The target is the tail protein from Kiloniella, possibly one domain of it.

Target sequence: MAKESGVKVILKVGDGADPEAFNDLSGQKDTRMSGAANAVDVSDKTTGGWGSTLPGTRNMTVTSSGFAVWPDTNGLQILRAHWEAGTNVNCELILNDSGNKYAGAFSITQLDIGGANDGATEYSVTLQNAGQPTYS

Starting binder, a minibinder of 63 residues: SFPREFLERVRAESPALAILARAALERLPPEERERAMREASRKDLSVEERERRVERRLREANQ

This is the structural model for those sequences.
């Protein structure tokens, strides 16, 4: 019964090259992707007292955690640089073995490095879409 | 163009440094951009030290 496993998403971060290369975070263990939409209230008197909504702005939130392999030239160092610069990072989110993915720009809303148990340093990063990600 | 060639050379040494340098080129006034580009090009310094110096210029511009 494999139904309790979450969807494993592989986060790759872009290096800004032309053409851009996307690389895993060294030490990546757990990446999740969550989509949500803000509800837009379109209720009127014809709904009989029940609320009615339509999907509003859609958001994609990505969380990734794992061991902080340092230095990680094509991974965590890129994220830290974007955090320091206040700039968005291009990412790919690989969804399955066939390589289907979301790709787009993300803002970094949280970046934590530290808090090691028993000598291991860990990272945690939260990304928010900065525009519509493209599925392929 | 000229900023693209510069950034590509810097990126070959460190993608992180190139990200910081690009931010400096986009946000700093012209004289400070030139200084940041010189800092990123300091081959006598480690990549980490160059990153720290460009970061400092970006932080100072936000004050």
């Amino acid at each position: 019964m494999a139904k309790e496993s979450g969807v494993k998403v592989i986060l790759k971060v872009g290096d800004g090259a032309d053409p851009e290369a996307f690389n895993d975070l060294s030490g990546q263990k757990d990446t999740r992707m969550s989509g949500a939409a803000n509800a837009v209230d379109v209720s009127d008197k014809t709904t009989g007292g029940w609320g009615s909504t339509l999907p509003g702005t859609r958001n994609m939130t990505v969380t990734s955690s794992g061991f902080a392999v340092w230095p990680d030239t094509n991974g965590l160092q890129i994220l830290r640089a974007h955090w320091e610069a206040g700039t968005n990072v291009n990412c790919e989110l690989i969804l399955n073995d066939s390589g289907n993915k979301y790709a787009g720009a993300f803002s970094i809303t949280q970046l934590d490095i530290g808090g090691a148990n028993d000598g291991a340093t860990e990272y945690s990063v939260t990304l928010q879409n900065a525009g519509q990600p493209t599925y392929s | 163009s000229f900023p693209r060639e510069f950034l590509e050379r810097v990126r070959a040494e460190s993608p992180a440094l190139a990200i910081l340098a690009r931010a400096a080129l986009e946000r700093l006034p012209p004289e400070e951009r030139e200084r940041a580009m010189r800092e990123a090009s300091r081959k006598d310094l480690s990549v980490e030290e160059r990153e720290r110096r460009v970061e400092r210029r970006l932080r100072e511009a936000n004050q």

Structures and outcomes alike are computed here, so every change in binding described below is a prediction, not a measurement.

## Trial 1: P15N and I19S

Do P15N and I19S, made together on helix 2 of the binder, make the association less stable? Yes, the model predicts a much less stable association, and the starting design stays the incumbent. Before the change, the binder's P15 rests against the target's D15 and I78, while its I19 reaches I78, A81 and H82. Both are nonpolar side chains, and both mutations bring in small polar ones. The variant has no reliably predicted placement on the target, so its new contacts can't be read. Losing greasy surface is a plausible reason, but this pair can't tell us which mutation matters more.

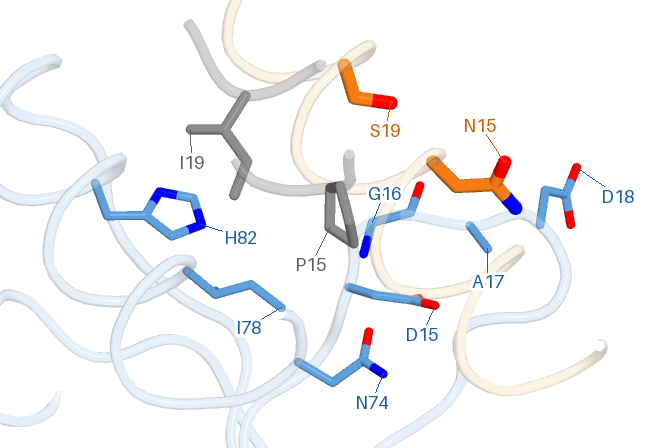
P15N and I19S, with the variant laid onto the earlier design's pose: old side chains gray, new ones orange, and target residues including D15, I78 and H82 blue. Only one of the repeated predictions is pictured each time, with dashes for its possible hydrogen bonds; the description keeps to bonds found in a majority of the models.

## Trial 2: A36V

Would the A36V variant bind the target better or worse than the incumbent? Better, by prediction, and V36 is carried forward in the new incumbent. Now look for the contact that explains it. Residue 36 sits on helix 3 of the binder, and neither the alanine nor the valine has a steady contact with the target. What does appear is a contact elsewhere: the binder's L58, on helix 4, now rests against the target's A85. The contacts don't show how a change at 36 would bring that about, so the link stays open.

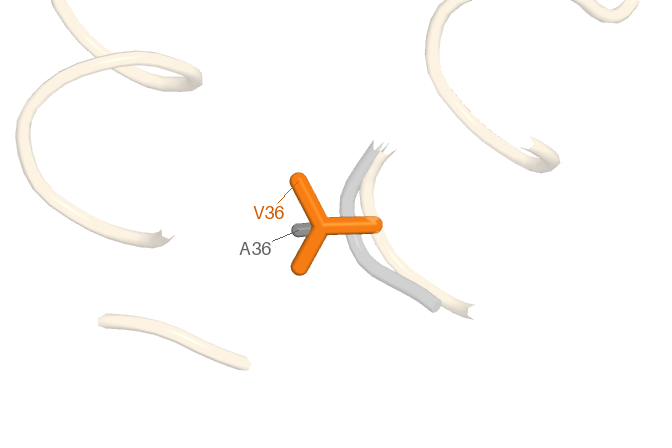
A36V on the binder's helix 3, with no target residue close enough to be drawn.

## Trial 3: E8A, E31G and R35D

Could E8A, E31G and R35D together boost the binder's hold on the target? No, predicted binding stays about level, and the incumbent is kept. E8 is on helix 1, and E31 and R35 are on helix 3. None of the three has a steady target contact before the change, and none gains one after it. That fits the flat result: two charges vanish and a third flips sign, all away from the steady contacts.

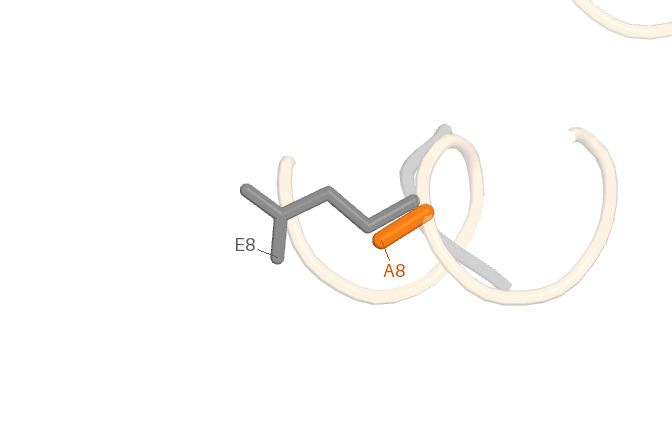
E8A on the binder's helix 1, with no target residue close enough to be drawn.

## Trial 4: P15N

Does P15N make the association less stable when it is made alone? Yes, the predicted association is much less stable, and P15 stays in the incumbent. This time the contacts can be read. N15 still touches the target's I78 and even gains a hydrogen bond to N74, but the contact with D15 is gone. So here is a useful surprise: a new hydrogen bond does not guarantee a better prediction. Perhaps the polar side chain suits this spot less well than the nonpolar proline. This also shows that P15N is harmful by itself, although trial 1 still leaves I19S unjudged.

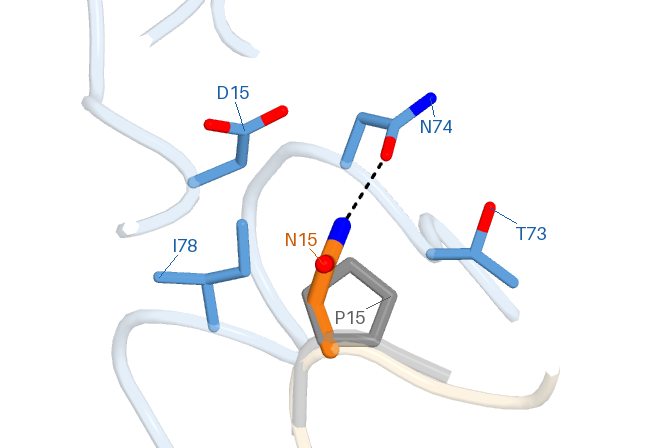
P15N on the binder's helix 2, near the target's D15, T73, N74 and I78.

## Trial 5: P3I and E55K

Would a variant with P3I and E55K bind the target better or worse than the incumbent? Better, the model predicts, and both mutations are carried forward. I3, on helix 1, has no steady target contact, and neither did P3. Residue 55, on helix 4, is more interesting. E55 pairs with the target's R80 while lying against E84. K55 reverses that: it pairs with E84 and now sits near the like-charged R80. Meanwhile the binder's E51 forms a salt bridge with R80, so both target charges have an opposite partner. That may help, but the two mutations came together and neither can be given the credit.

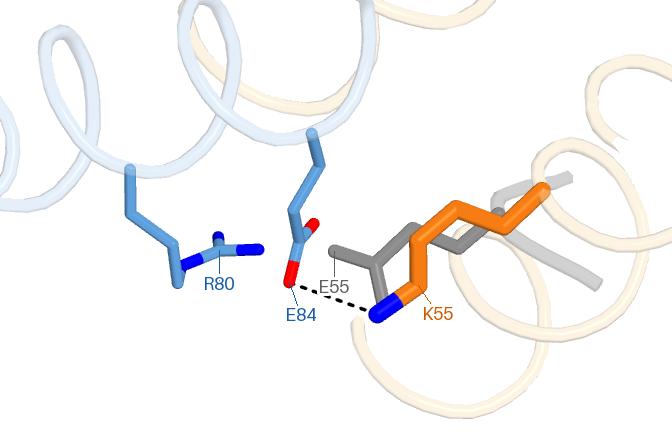
E55K on the binder's helix 4, between the target's R80 and E84.

## Trial 6: R11Y, A23Q and K55S

Could R11Y, A23Q and K55S together boost binding? No, they are predicted to reduce it greatly, and the incumbent stands. In the incumbent, R11 on helix 1 makes a hydrogen bond to the backbone of the target's D15 and lies against G16 and A17. A23, on helix 2, only grazes A85 and T87, and K55 pairs with E84. The variant's placement is too uncertain for its contacts to be read. Two positive charges are lost, one of them from a salt bridge, which may contribute, but the three mutations can't be separated.

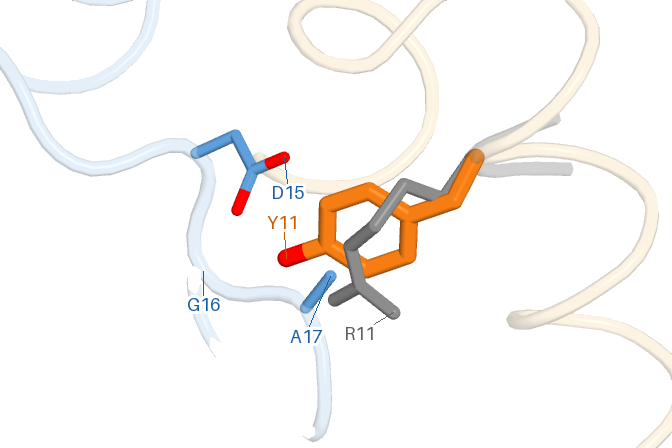
R11Y on the binder's helix 1, beside the target's D15, G16 and A17.

## Trial 7: A16G, E51L and K55R

Do A16G, E51L and K55R make the association less stable? Yes, much less stable by prediction, and none of them is kept. On helix 2, A16 rests on the target's Q77, while G16 has only slight contact with Q77 and A81. On helix 4, L51 can't replace the salt bridge that E51 makes with R80, and R55 has no steady contact where K55 paired with E84. Losing those charge pairs is a likely part of the cost, though the trial can't divide the blame.

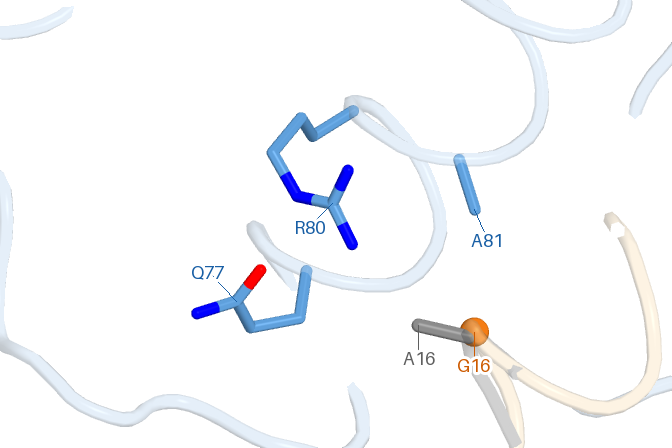
A16G on the binder's helix 2, near the target's Q77, R80 and A81.

## Trial 8: A16M

Would the A16M variant bind the target better or worse than the incumbent? Far worse, by prediction, so A16 remains. You might have expected the opposite, since M16 touches both Q77 and A81 of the target where A16 touches only Q77. The binder's L20 even gains a contact with A85. But P15 loses its contact with I78. One reading is that the longer side chain is too bulky for this spot and disturbs its neighbors, so that more contact at one position doesn't mean a better interface.

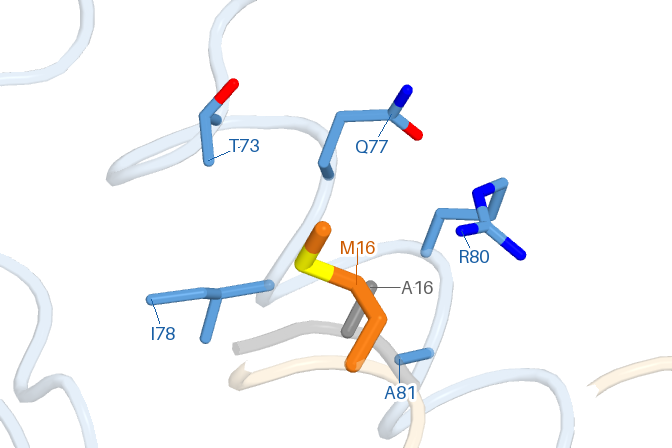
A16M on the binder's helix 2, near the target's T73, Q77, I78, R80 and A81.

## Trial 9: K55R

Could K55R, a swap of one positive side chain for another, boost binding? No, it is predicted to reduce it, and K55 stays. R55 keeps the salt bridge with the target's E84 and still sits near the like-charged R80, but no longer lies snugly against E84. Elsewhere, the binder's R27 loses its hydrogen bond to the backbone of G86. The charge is the same, so charge alone can't explain the drop. The different size and shape of arginine may matter, but the contacts don't settle it.

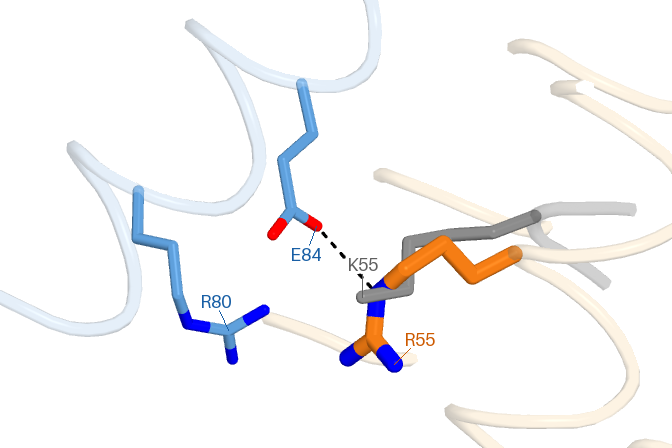
K55R on the binder's helix 4, beside the target's R80 and E84.

## Trial 10: R27Y

Does R27Y make the association less stable? Yes, the model predicts a much less stable one, and R27 is retained. In the incumbent, this helix 2 side chain makes hydrogen bonds to the backbone of the target's A85 and G86. Y27 makes no steady contact with the target at all. The likely reason is the loss of those hydrogen bonds, which the uncharged aromatic ring does not replace.

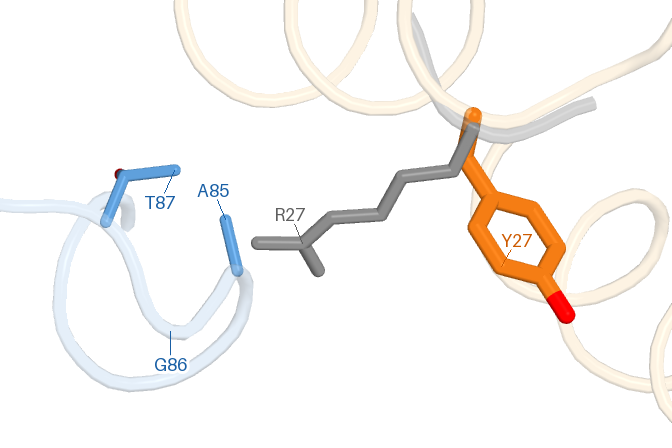
R27Y on the binder's helix 2, near the target's A85, G86 and T87.

## Trial 11: L20F and K55F

Would a variant with L20F and K55F bind better or worse than the incumbent? Worse, by prediction, and neither mutation is carried forward. F20, on helix 2, reaches more of the target than L20 does, touching E84 and A85 as well as A81. F55, on helix 4, still lies against E84 but cannot form the salt bridge that K55 makes. A16 also loses its contact with Q77. The missing charge pair may outweigh the added aromatic surface, though the two mutations are not separated here.

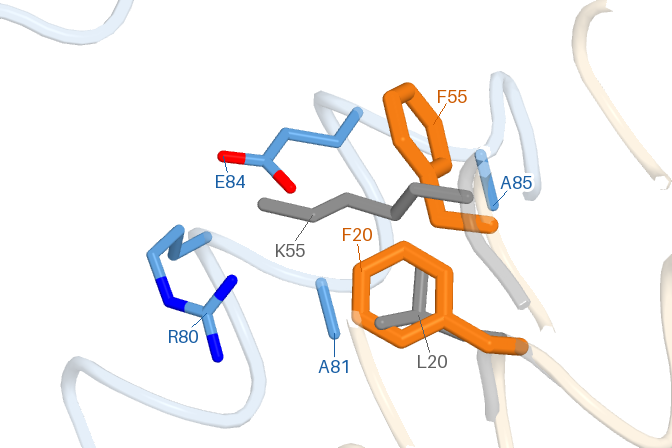
L20F and K55F on the binder, near the target's R80, A81, E84 and A85.

## Trial 12: E31G and R35D

Could E31G and R35D boost binding without the change at residue 8? No, predicted binding again stays about level, and the incumbent is unchanged. Both helix 3 positions lack steady target contacts before and after. As in trial 3, the flat result fits side chains that take no steady part in the interface.

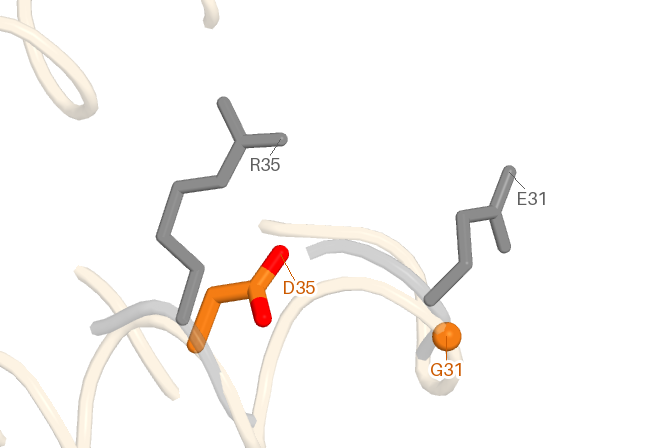
E31G and R35D on the binder's helix 3, with no target residue close enough to be drawn.

## Trial 13: L20I, A23M and E51R

Do L20I, A23M and E51R make the association less stable? Yes, much less stable by prediction, and all three are dropped. L20 rests on the target's A81, A23 lightly meets A85 and T87, and E51 pairs with R80. The variant's position on the target is not predicted reliably, so no new contacts can be read. R51 would set a positive charge where a negative one had paired with R80, which is a plausible problem, but the other two mutations may share the cost.

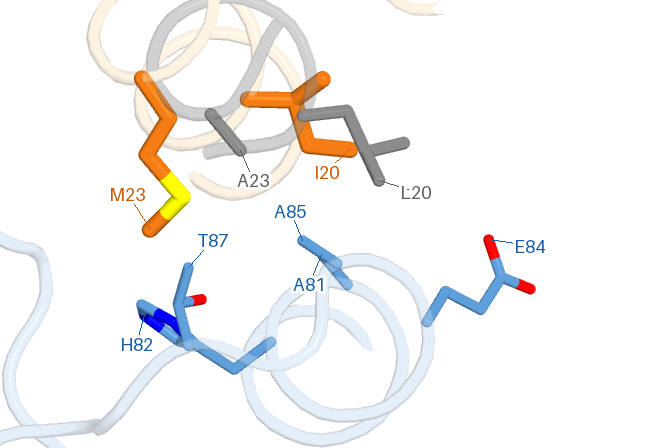
L20I and A23M on the binder's helix 2, near the target's A81, H82, E84, A85 and T87.

## Trial 14: R27K

Would the R27K variant bind the target better or worse than the incumbent? Neither: the prediction is about the same, so R27 stays. K27 keeps the hydrogen bond to the backbone of the target's A85 and loses the one to G86. Compare this with Y27, which lost both and fared far worse. A long, positively charged side chain seems to be enough here, and the bond to G86 looks dispensable.

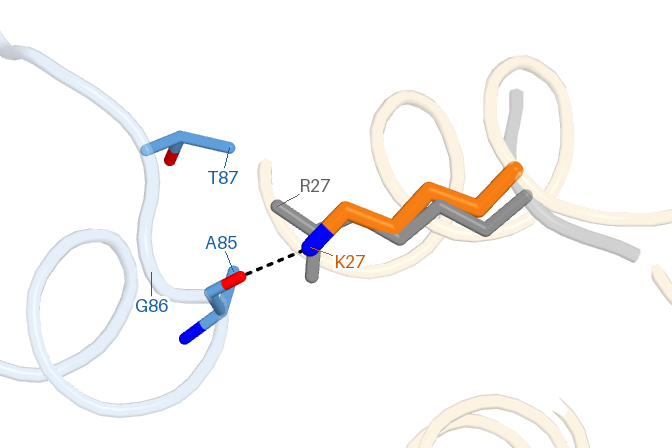
R27K on the binder's helix 2, near the target's A85, G86 and T87.

## Trial 15: L58E

Could L58E boost binding? No, it is predicted to reduce it greatly, and L58 stays. This is the helix 4 leucine that meets the target's A85. E58 has no steady contact there, and the damage spreads: R27 loses its bond to G86, and E51 loses its salt bridge with R80. Putting a charged side chain in place of a greasy one is the probable trouble.

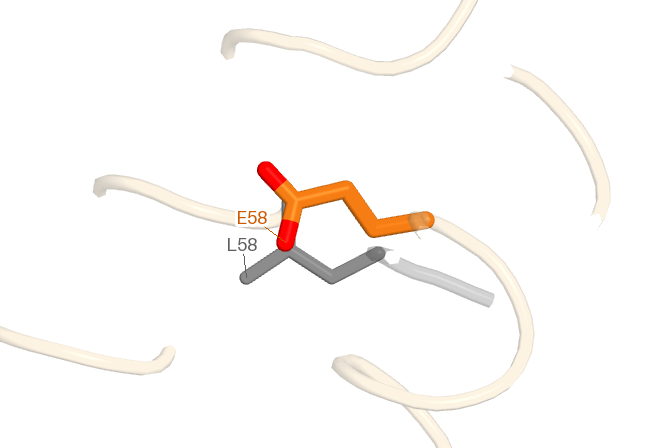
L58E on the binder's helix 4, with the old binder laid onto the new pose and no target residue close enough to be drawn.

## Trial 16: L20V

Does L20V, a modest trim on helix 2, make the association less stable? Yes, less stable by prediction, and L20 is kept. V20 loses the steady contact with the target's A81, and the neighboring A16 loses its contact with Q77. Valine is still nonpolar, but it is smaller, so it probably fails to fill the space that leucine does.

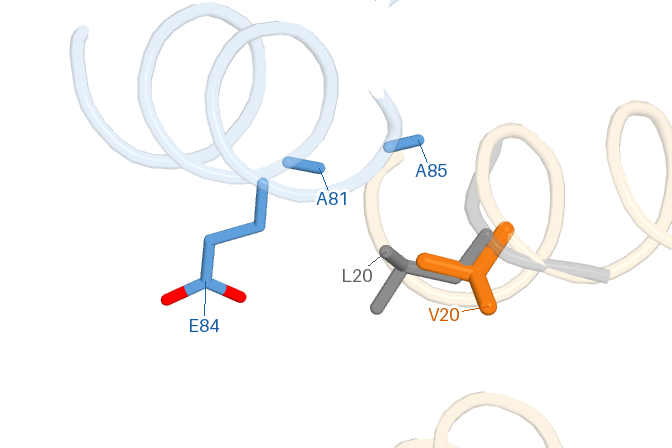
L20V on the binder's helix 2, near the target's A81, E84 and A85.

## Trial 17: A16R and K55R

Would a variant with A16R and K55R bind better or worse than the incumbent? Far worse, by prediction, and the incumbent holds. The variant has no dependable placement, so its contacts can't be read. K55R alone was predicted worse, but not by this much, which hints that A16R adds to the harm. A large, charged side chain in place of a small alanine beside Q77 is a plausible cause.

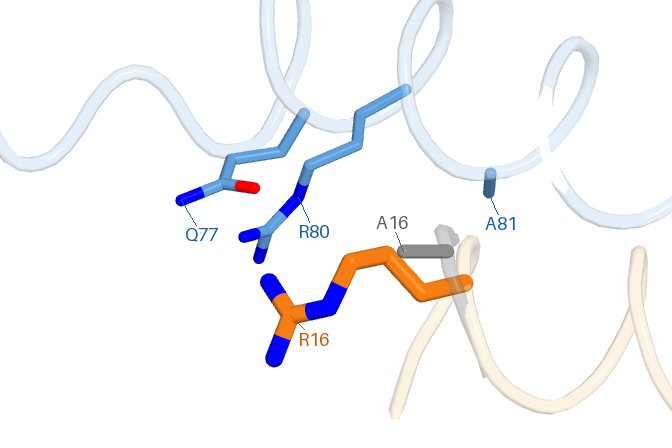
A16R on the binder's helix 2, near the target's Q77, R80 and A81.

## Trial 18: E8V, R11D and I19S

Could E8V, R11D and I19S together boost binding? No, they are expected to reduce it greatly, and none is carried forward. E8 only skims the target's A17 and D18. R11 bonds to the backbone of D15, and I19 covers I78, A81 and H82. Again the variant's placement is uncertain. D11 would bring a negative charge close to the target's own D15, and S19 would give up greasy surface. Either could hurt, and the trial doesn't say which dominates.

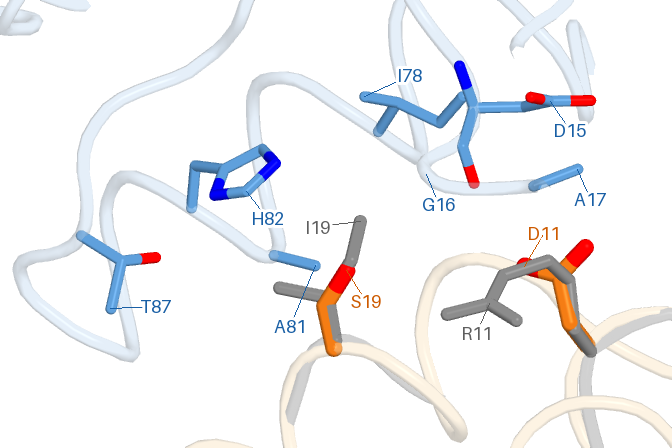
I19S and R11D, with the variant laid onto the earlier design's pose, near target residues including D15, A17, I78, A81 and H82.

## Trial 19: I19V, E31G and V47I

Do I19V, E31G and V47I make the association less stable? No, the association is predicted to become more stable, and all three mutations enter the new incumbent. V19 keeps its contacts with the target's A81 and H82 but gives up I78. G31 on helix 3 and I47 on helix 4 have no steady target contact, like the residues they replace. R11 gains a contact with D15. Valine keeps position 19 nonpolar, which may be why this change is tolerated, but the contacts don't show which mutation brings the gain.

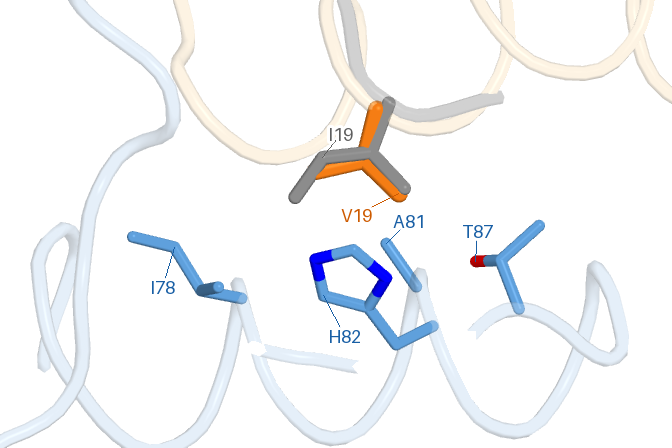
I19V on the binder's helix 2, near the target's I78, A81, H82 and T87.

## What this target wants from a binder

The last incumbent is the overall best, and it is predicted to bind far better than the starting design. It carries P3I, I19V, E31G, A36V, V47I and E55K.

Final binder: SFIREFLERVRAESPALAVLARAALERLPPGERERVMREASRKDLSIEERERRVKRRLREANQ

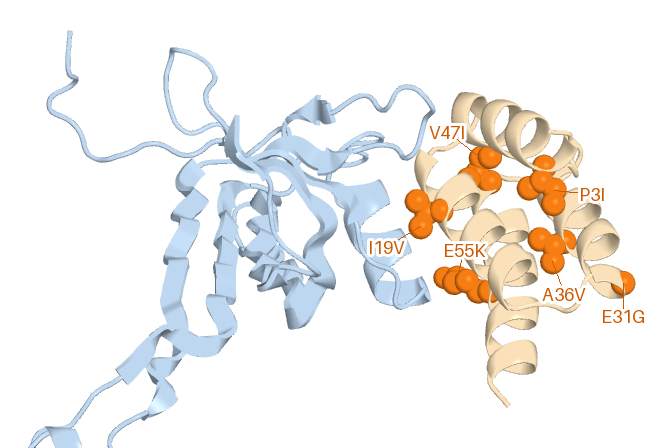
The whole final complex, with the target pale blue, the binder pale orange, and the side chains that differ from the start as orange spheres.

So what do the predictions favor? On helix 2 of the binder, they favor a nonpolar face toward the target's I78, A81 and H82. Keep proline at 15, since asparagine alone is predicted to be far worse. Keep 19 nonpolar: valine appears in the best design, while serine appears only in variants that fared badly alongside other mutations. Keep leucine at 20, where valine is predicted worse, and keep 16 small but not absent: methionine alone is far worse, and glycine and arginine fared badly in company.

Around the target's R80 and E84, they favor matched charges: a negative side chain at 51 to meet R80, and lysine at 55 to meet E84. Arginine at 55 is predicted worse even alone. The evidence at 51 comes only from combined mutations, so hold it more loosely.

At 27, a long positive side chain that can bond to the backbone of A85 is favored, and arginine and lysine do about equally well. At 11, arginine bonds to the backbone of D15 and, in the final design, G16; its replacements failed only in combinations. At 58, leucine is favored over glutamate.

What should a designer avoid? Polar replacements on the nonpolar face, bulk at 16, and broken charge pairs. And don't simply count contacts: N15 and M16 both gained some and were still predicted far worse. Finally, positions away from the target are not all alike. Changes at 31 and 35 leave the prediction level, yet A36V improves it for reasons the contacts do not reveal.